The target was the E9imm peptide.

Target sequence: MVDAAGVGRSEAVVLVQRIMDADYAAGSEADGWLDTLEGTLGCPSGYLSDLIFWPADGELSADEVVEKALAYRPVAL

Starting nanobody binder, numbered sequentially along the chain: QVQLVESGGGVVQTGDSLMLSCTVSGHIFSIANYGWFRQTPRKQREFVAAIRGSDGRTIYGNSVKGRFTVSRDNAKNMVYLRMNSLKPEDTAVYFCAVLENPFASPRRPKFYDYWGQGTQVTVSS

Modelled complex:
């Protein structure tokens, strides 16, 4: 299922993991990756940073973050 | 140049409440993130709670969720940890810390830039 939807999925997981590991040169680079990921995964601004850094129920894996982002549904739109 | 000083620790009994304070000095503006961690002599630092300066969002470690509350007073540069329903397992040195990078996990002690010296909390049976 995830593989069938997965144009850029494995790359998205890699980028999320790099953000989690602080594997960036500057905050502006991490911010740019988050913007790219939000556009690619179809979720609103701030959604990924909340999942990555401020999850209510404990830290998610990079794969779980991408899965939750792909499950986001802007239903009324 | 940034300094954090914890206070309010002490010896209490099981079931008691206690509030810790963290005084933050030096140049930090209101959008900084803050965390509380605790440590016993034979274990690594355990995440307790964090508060996001930009909007006040909070997260908690599983062992304290529902019993502890983190808050801050921007006007006083204070961060607080209210601890209710204390248990012997809560006995530890408690540390407050500042996380300046908004793109780093507040649950992981390695990302915090400045640390207090800690305050001892001891919960008797």
């Amino acid at each position: 299922m995830v593989d069938a939807a997965g144009v850029g999925r494995s790359e998205a997981v890699v980028l999320v993991q790099r953000i989690m590991d602080a594997d960036y040169a500057a905050g502006s680079e991490a911010d740019g990756w988050l913007d790219t990921l939000e556009g690619t995964l179809g979720c609103p601004s701030g959604y990924l940073s909340d999942l990555i850094f401020w999850p209510a129920d404990g830290e998610l894996s990079a794969d779980e973050v991408v899965e939750k982002a792909l499950a986001y549904r802007p239903v009324a739109l | 140049q940034v300094q954090l000083v914890e206070s309010g620790g002490g010896v209490v009994q099981t079931g008691d409440s206690l509030m810790l304070s963290c005084t933050v000095s030096g140049h930090i503006f209101s959008i900084a993130n803050y965390g509380w961690f605790r440590q016993t002599p034979r274990k690594q630092r355990e995440f307790v709670a964090a508060i996001r300066g930009s909007d006040g969002r909070t997260i908690y470690g599983n062992s304290v969720k529902g019993r502890f509350t983190v808050s801050r007073d921007n006007a006083k540069n204070m961060v607080y940890l209210r601890m209710n329903s204390l248990k012997p397992e809560d006995t530890a040195v408690y540390f407050c810390a500042v996380l300046e990078n908004p793109f780093a996990s507040p649950r992981r002690p390695k990302f915090y830039d400045y640390w207090g010296q800690g305050t001892q909390v001891t919960v008797s049976s």

All structures and binding outcomes described here were computational predictions, and none was measured.

With K110E+Y112F in CDR3, the binder was predicted to bind more tightly. Neither position made steady contact with the target before or after mutation, but binder Arg108 gained a hydrogen bond to the backbone of target Met20. The effect may have been indirect, through the charge or shape of the loop, and could not be assigned to either mutation. This mutant became the parent sequence.

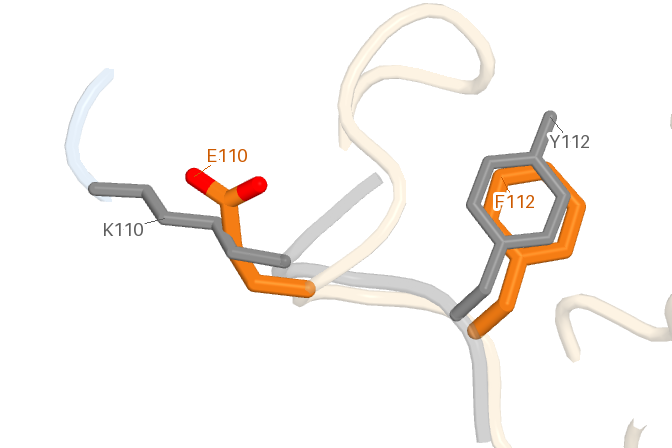
K110E+Y112F, with old side chains in gray and new ones in orange; target residues, blue in these close-ups, are too distant to appear. Throughout, dashed lines are the polar contacts of just the one model drawn; a bond that most other predictions lack is treated as absent in the text.

The verdict on A50D+R108Y was far poorer predicted binding, with no reliable model of the complex. In the parent, CDR2 Ala50 lay against target Trp54, and Arg108 bonded to the Met20 backbone. Placing a carboxylate against the indole and removing the arginine were both plausible liabilities. Neither mutation was kept.

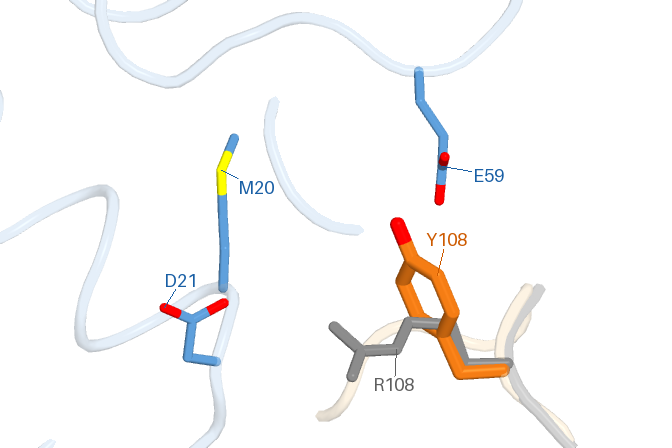
R108Y, overlaid on the parent's pose, with target Met20, Asp21 and Glu59.

For the N101R mutant, predicted binding deteriorated. CDR3 Asn101 had formed a hydrogen bond with target Tyr24, whereas arginine only grazed Tyr24 and Ala22. The backbone of binder Pro102 picked up a bond to Tyr24, and binder Arg107 came against target Gly58, but these evidently did not compensate. The short amide seemed the better fit and was retained.

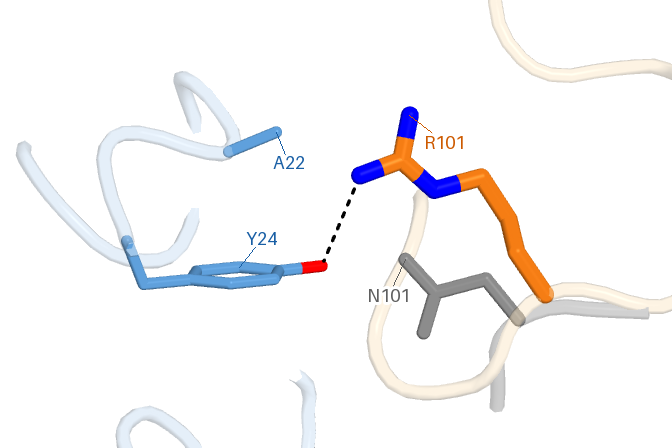
N101R with target Ala22 and Tyr24.

F111Y was approximately neutral for predicted binding. Tyrosine rested on target Ala22 just as this CDR3 phenylalanine had, suggesting that the ring supplied the contact and the hydroxyl added little. The bond from binder Arg108 to Met20 disappeared without evident cost. The parent sequence was unchanged.

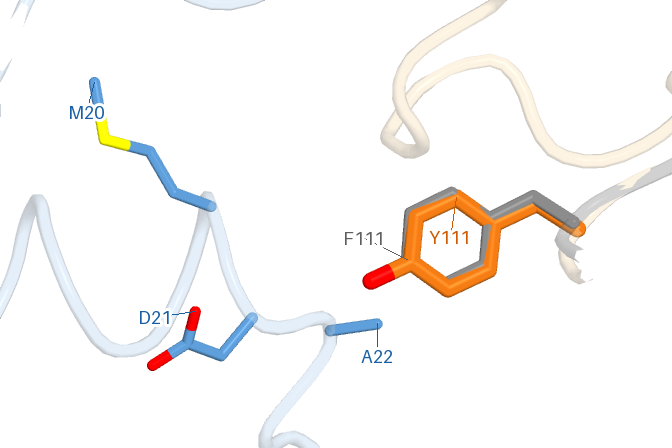
F111Y with target Met20, Asp21 and Ala22.

Adding R52Y+S105R+R107L was expected to make binding much weaker, and no dependable binding mode emerged. CDR2 Arg52 had formed a salt bridge with target Asp50 while lying against Trp54. In CDR3, Ser105 had only brushed target Phe53 and Glu59, and Arg107 had leaned on Glu59. The rejected mutant thus removed arginines beside acidic partners and enlarged a small residue, any of which might have contributed.

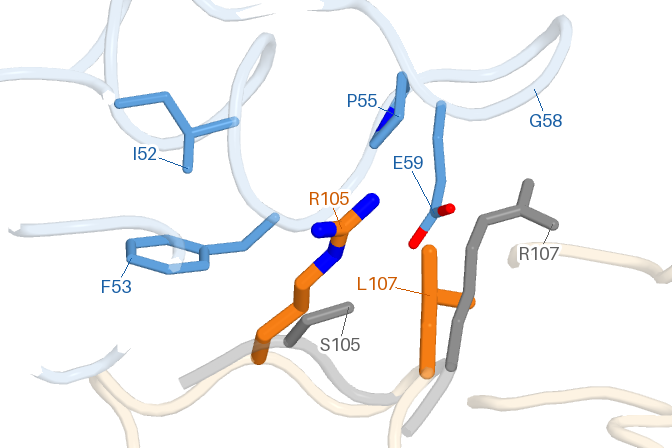
S105R+R107L, overlaid on the parent's pose, with target Ile52, Phe53, Pro55, Gly58 and Glu59.

The affinity of I51Y+F103L+R108N was estimated to be far below that of the parent sequence, and the binder could not be placed with confidence. CDR2 Ile51 had scarcely touched Trp54, and Arg108 had bonded to Met20. CDR3 Phe103 had been more deeply engaged, its ring nestled among target Gly27, Ala30, Asp31, Leu34 and Phe53 and its backbone hydrogen-bonded to Tyr24. Poorer filling of this pocket was one possible cause, and all three mutations were dropped.

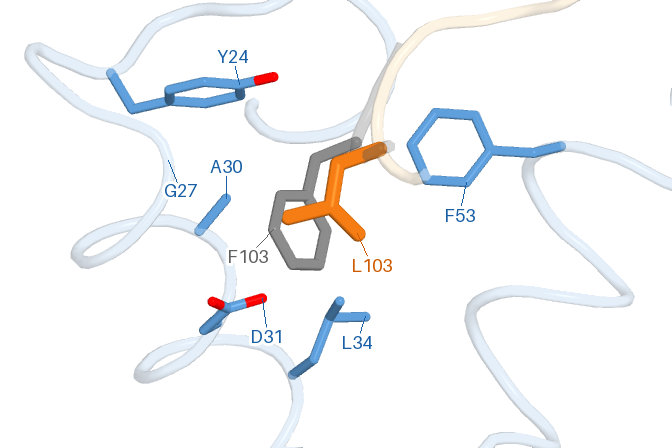
F103L with target Tyr24, Gly27, Ala30, Asp31, Leu34 and Phe53.

If A50F+R52I+N101G were introduced, the prediction indicated, binding would be severely compromised. No credible complex was obtained, and the parent stood. Phenylalanine may have crowded Trp54 where alanine had fitted, while isoleucine could not pair with target Asp50 and glycine had no side chain to offer Tyr24.

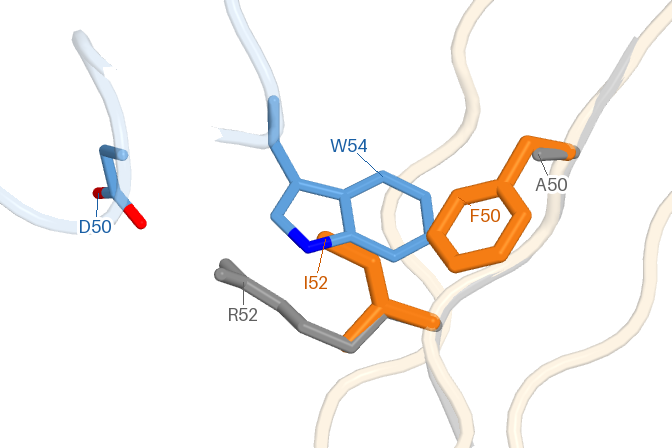
A50F+R52I, overlaid on the parent's pose, with target Asp50 and Trp54.

The result for R52Y alone was much poorer predicted binding, again without a trustworthy pose. Tyrosine could in principle stack on Trp54, but it lacked the charge to pair with target Asp50. Arginine, whose flat cationic group suits both a carboxylate and an aromatic face, was kept. This mutation was by itself sufficient to account for the outcome of R52Y+S105R+R107L.

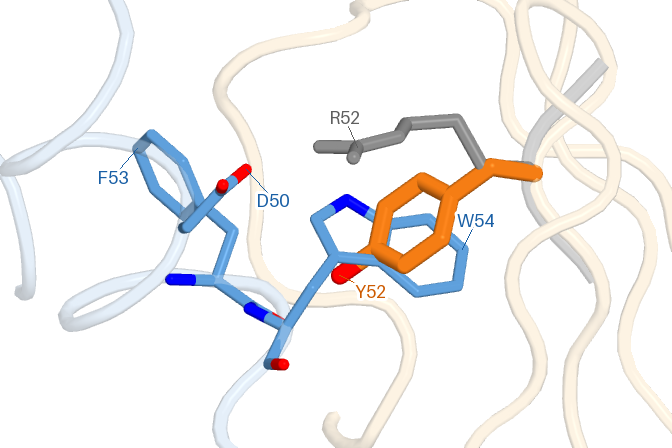
R52Y, overlaid on the parent's pose, with target Asp50, Phe53 and Trp54.

For the I51R+F103Y mutant, predicted binding persisted essentially unchanged. Arginine at binder position 51 was as marginal to Trp54 as isoleucine had been. Tyr103 preserved the phenylalanine's contacts and added a hydrogen bond to target Asp31. The pocket apparently accepted either ring, but the pair brought no net gain and was not adopted.

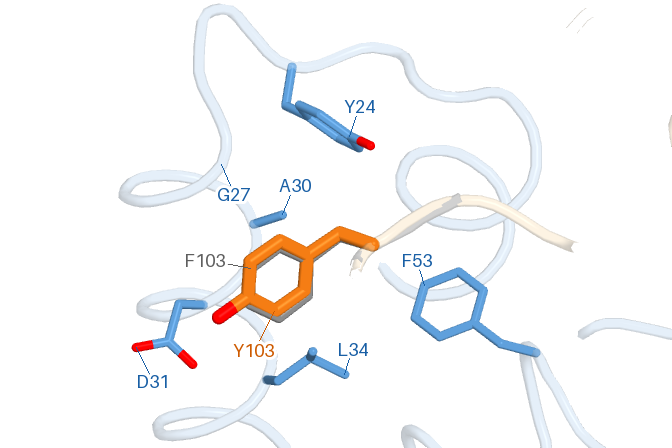
F103Y with target Tyr24, Gly27, Ala30, Asp31, Leu34 and Phe53.

R52V+F103A was strongly detrimental to predicted binding and left the binding mode unresolved. Valine could not reproduce the salt bridge to target Asp50, and alanine's methyl group was presumably too small for the pocket between Leu34 and Phe53. Both parent residues were retained.

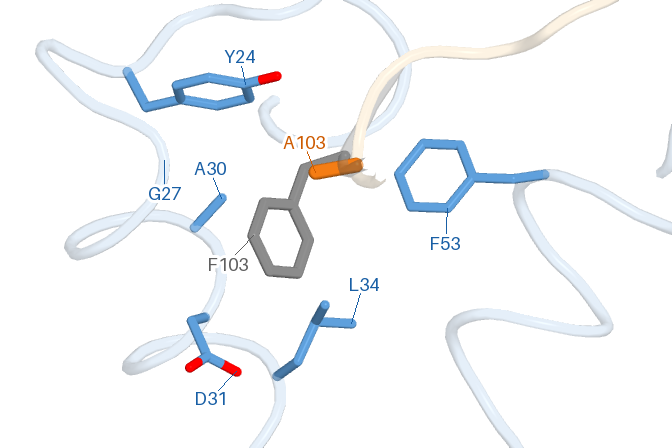
F103A, overlaid on the parent's pose, with target Tyr24, Gly27, Ala30, Asp31, Leu34 and Phe53.

Adding N33D+F103L was expected to weaken binding. In CDR1, Asp33 lay against Trp54 as asparagine had, although it now brought a negative charge to the ring. Leu103 kept the backbone bond to Tyr24 and the packing on Gly27, Ala30 and Phe53, but no longer reached Asp31 or Leu34. Either the charge or the incompletely filled pocket could have been responsible, and the mutant was set aside.

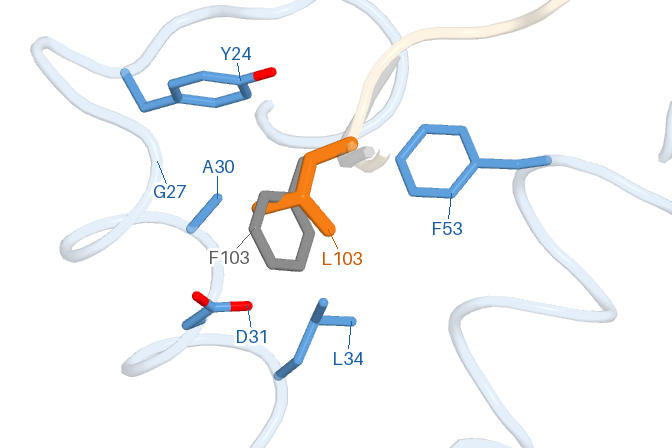
F103L with the surrounding target residues Tyr24, Gly27, Ala30, Asp31, Leu34 and Phe53.

The affinity of F29S+R57K+P106V was estimated to be higher than that of the parent sequence. CDR1 position 29 made no steady target contact with either residue. In CDR2, Lys57 still lay against Trp54 but gave up the arginine's salt bridge to target Asp50 and its hydrogen bond to the Trp54 backbone. In CDR3, Pro106 had rested on Phe53 and Trp54; valine stayed on Trp54 and formed a backbone-to-backbone hydrogen bond with Phe53.

Proline has no amide hydrogen to donate, so its replacement offered a plausible explanation, although it was not tested alone. Binder Ile59 also gained contact with target Pro55 and Ala56, and binder Ser105 bonded to Glu59. All three mutations entered the parent sequence.

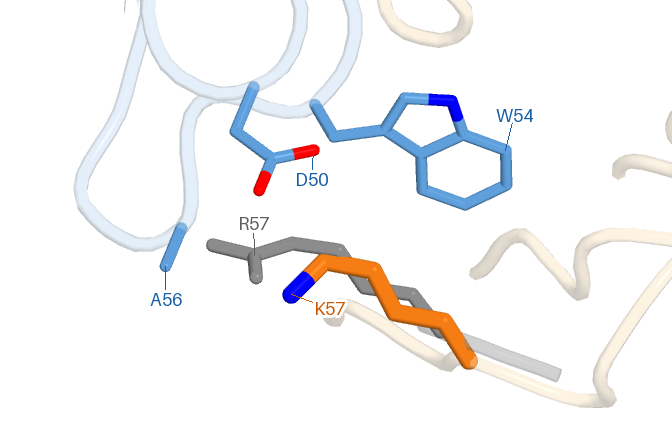
R57K with target Asp50, Trp54 and Ala56.

With P102I introduced, binding was predicted to improve. Both proline and isoleucine at this CDR3 position made only glancing contact with target Phe53, so direct contacts did not explain the gain. Releasing the proline's backbone constraint next to Phe103 may have helped the loop settle. The mutation was carried forward.

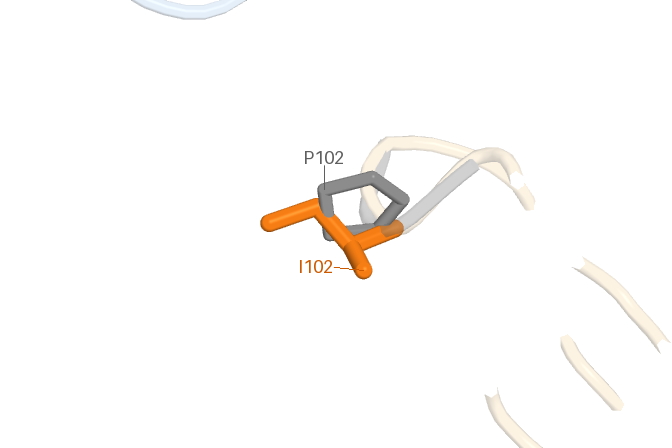
P102I, with no target residue near enough to be drawn.

The verdict on I51V+F103N+R108H was far poorer predicted binding. Binder position 51 remained peripheral. Asn103 kept the backbone bond to Tyr24 and some packing on Ala30 and Phe53, and formed hydrogen bonds to Asp31 and the Gly27 backbone, but lost Leu34. Arg108 had by now acquired a salt bridge to target Asp21 alongside its contacts with Met20 and Glu59; histidine engaged only Glu59, adding a hydrogen bond there, while binder Arg107 lost its packing on that residue. The new hydrogen bonds were apparently poor substitutes for a buried ring and an ion pair, and the parent was retained.

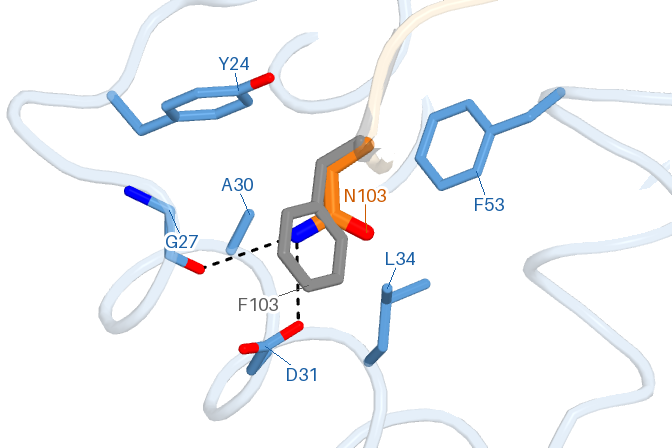
F103N with target Tyr24, Gly27, Ala30, Asp31, Leu34 and Phe53.

For the N33D+R52F+F111Y mutant, predicted binding deteriorated sharply, and no convincing complex was found. Binder Asn33 had contacted Trp54, and Phe111 had covered target Asp21 and Ala22. Since F111Y had been tolerated earlier and N33D had still permitted a pose, loss of the Arg52 salt bridge was the likeliest cause. None of the mutations was kept.

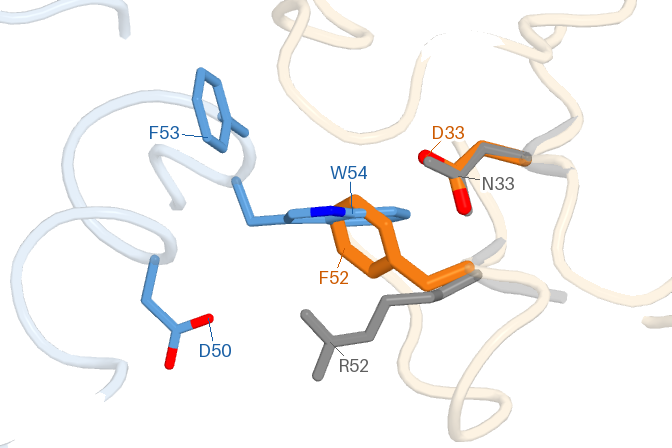
N33D+R52F, overlaid on the parent's pose, with target Asp50, Phe53 and Trp54.

S105Q+R107K+F111H was markedly detrimental to predicted binding. Gln105 preserved the serine's bond to Glu59 and added packing on Phe53, Pro55 and Glu59. Lys107, however, held only Pro55, whereas arginine had also bonded to the Ala56 backbone and lain along Gly58 and Glu59. His111 lost steady contact with the target, and binder Arg108 exchanged its salt bridge with Asp21 for one with Glu59. The losses on both target loops probably outweighed the added packing, and the mutant was rejected.

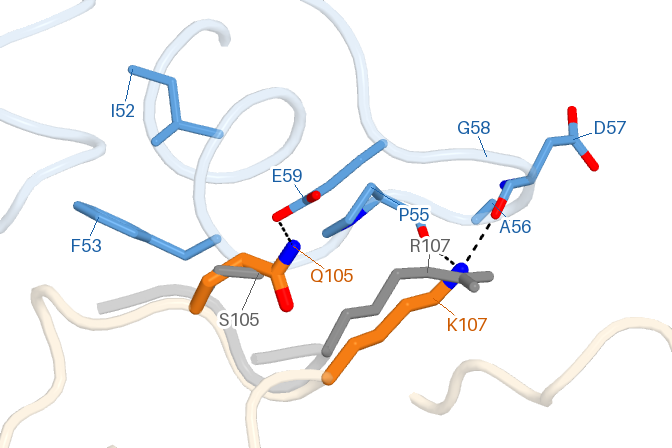
S105Q+R107K with target Ile52, Phe53 and the loop from Pro55 to Glu59.

The best design combined F29S+R57K+P102I+P106V+K110E+Y112F. It had a confidently modelled interface and was predicted to bind far better than the starting nanobody.

Final sequence: QVQLVESGGGVVQTGDSLMLSCTVSGHISSIANYGWFRQTPRKQREFVAAIRGSDGKTIYGNSVKGRFTVSRDNAKNMVYLRMNSLKPEDTAVYFCAVLENIFASVRRPEFFDYWGQGTQVTVSS

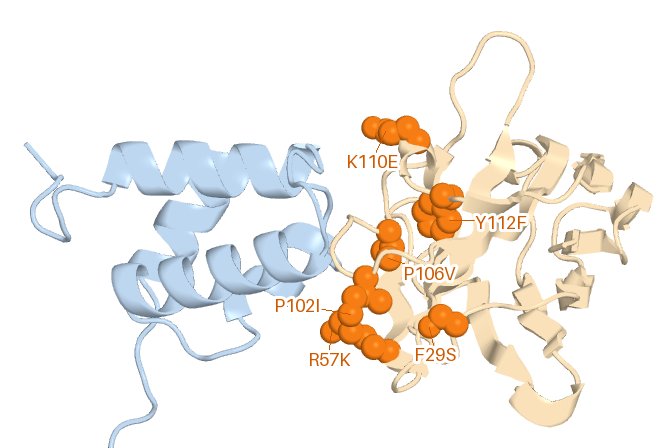
The final complex, with the target in pale blue, the binder in pale orange and the side chains that differ from the start as orange spheres.

The predictions favored a binder that surrounded target Trp54, using Asn33, Ala50, Arg52, Lys57, Ile59 and Val106, and filled the pocket bounded by Gly27, Ala30, Asp31, Leu34 and Phe53 with an aromatic ring at position 103. Arg52, paired with target Asp50, was the clearest requirement, since every mutant replacing it lost a reliable pose. The salt bridge from position 57, by contrast, appeared dispensable.

Around this core, the favored design used the short amide of Asn101 for target Tyr24, Ser105 for Glu59, Arg107 for the loop from Pro55 to Glu59, Arg108 for Met20 and Asp21, and a phenyl ring at 111 over Ala22. Framework Lys65 held target Ala56 and Asp57 throughout the comparison of start and finish. Replacing the CDR3 prolines was favored at 102 and, in combination, at 106.

The predictions argued against uncharged replacements for Arg52 and against arginine at 101. More tentatively, because the evidence came from combined mutations, they disfavored smaller or nonaromatic residues at 103, acidic residues beside Trp54, bulk at 50, histidine at 111, and loss of the arginines at 107 and 108.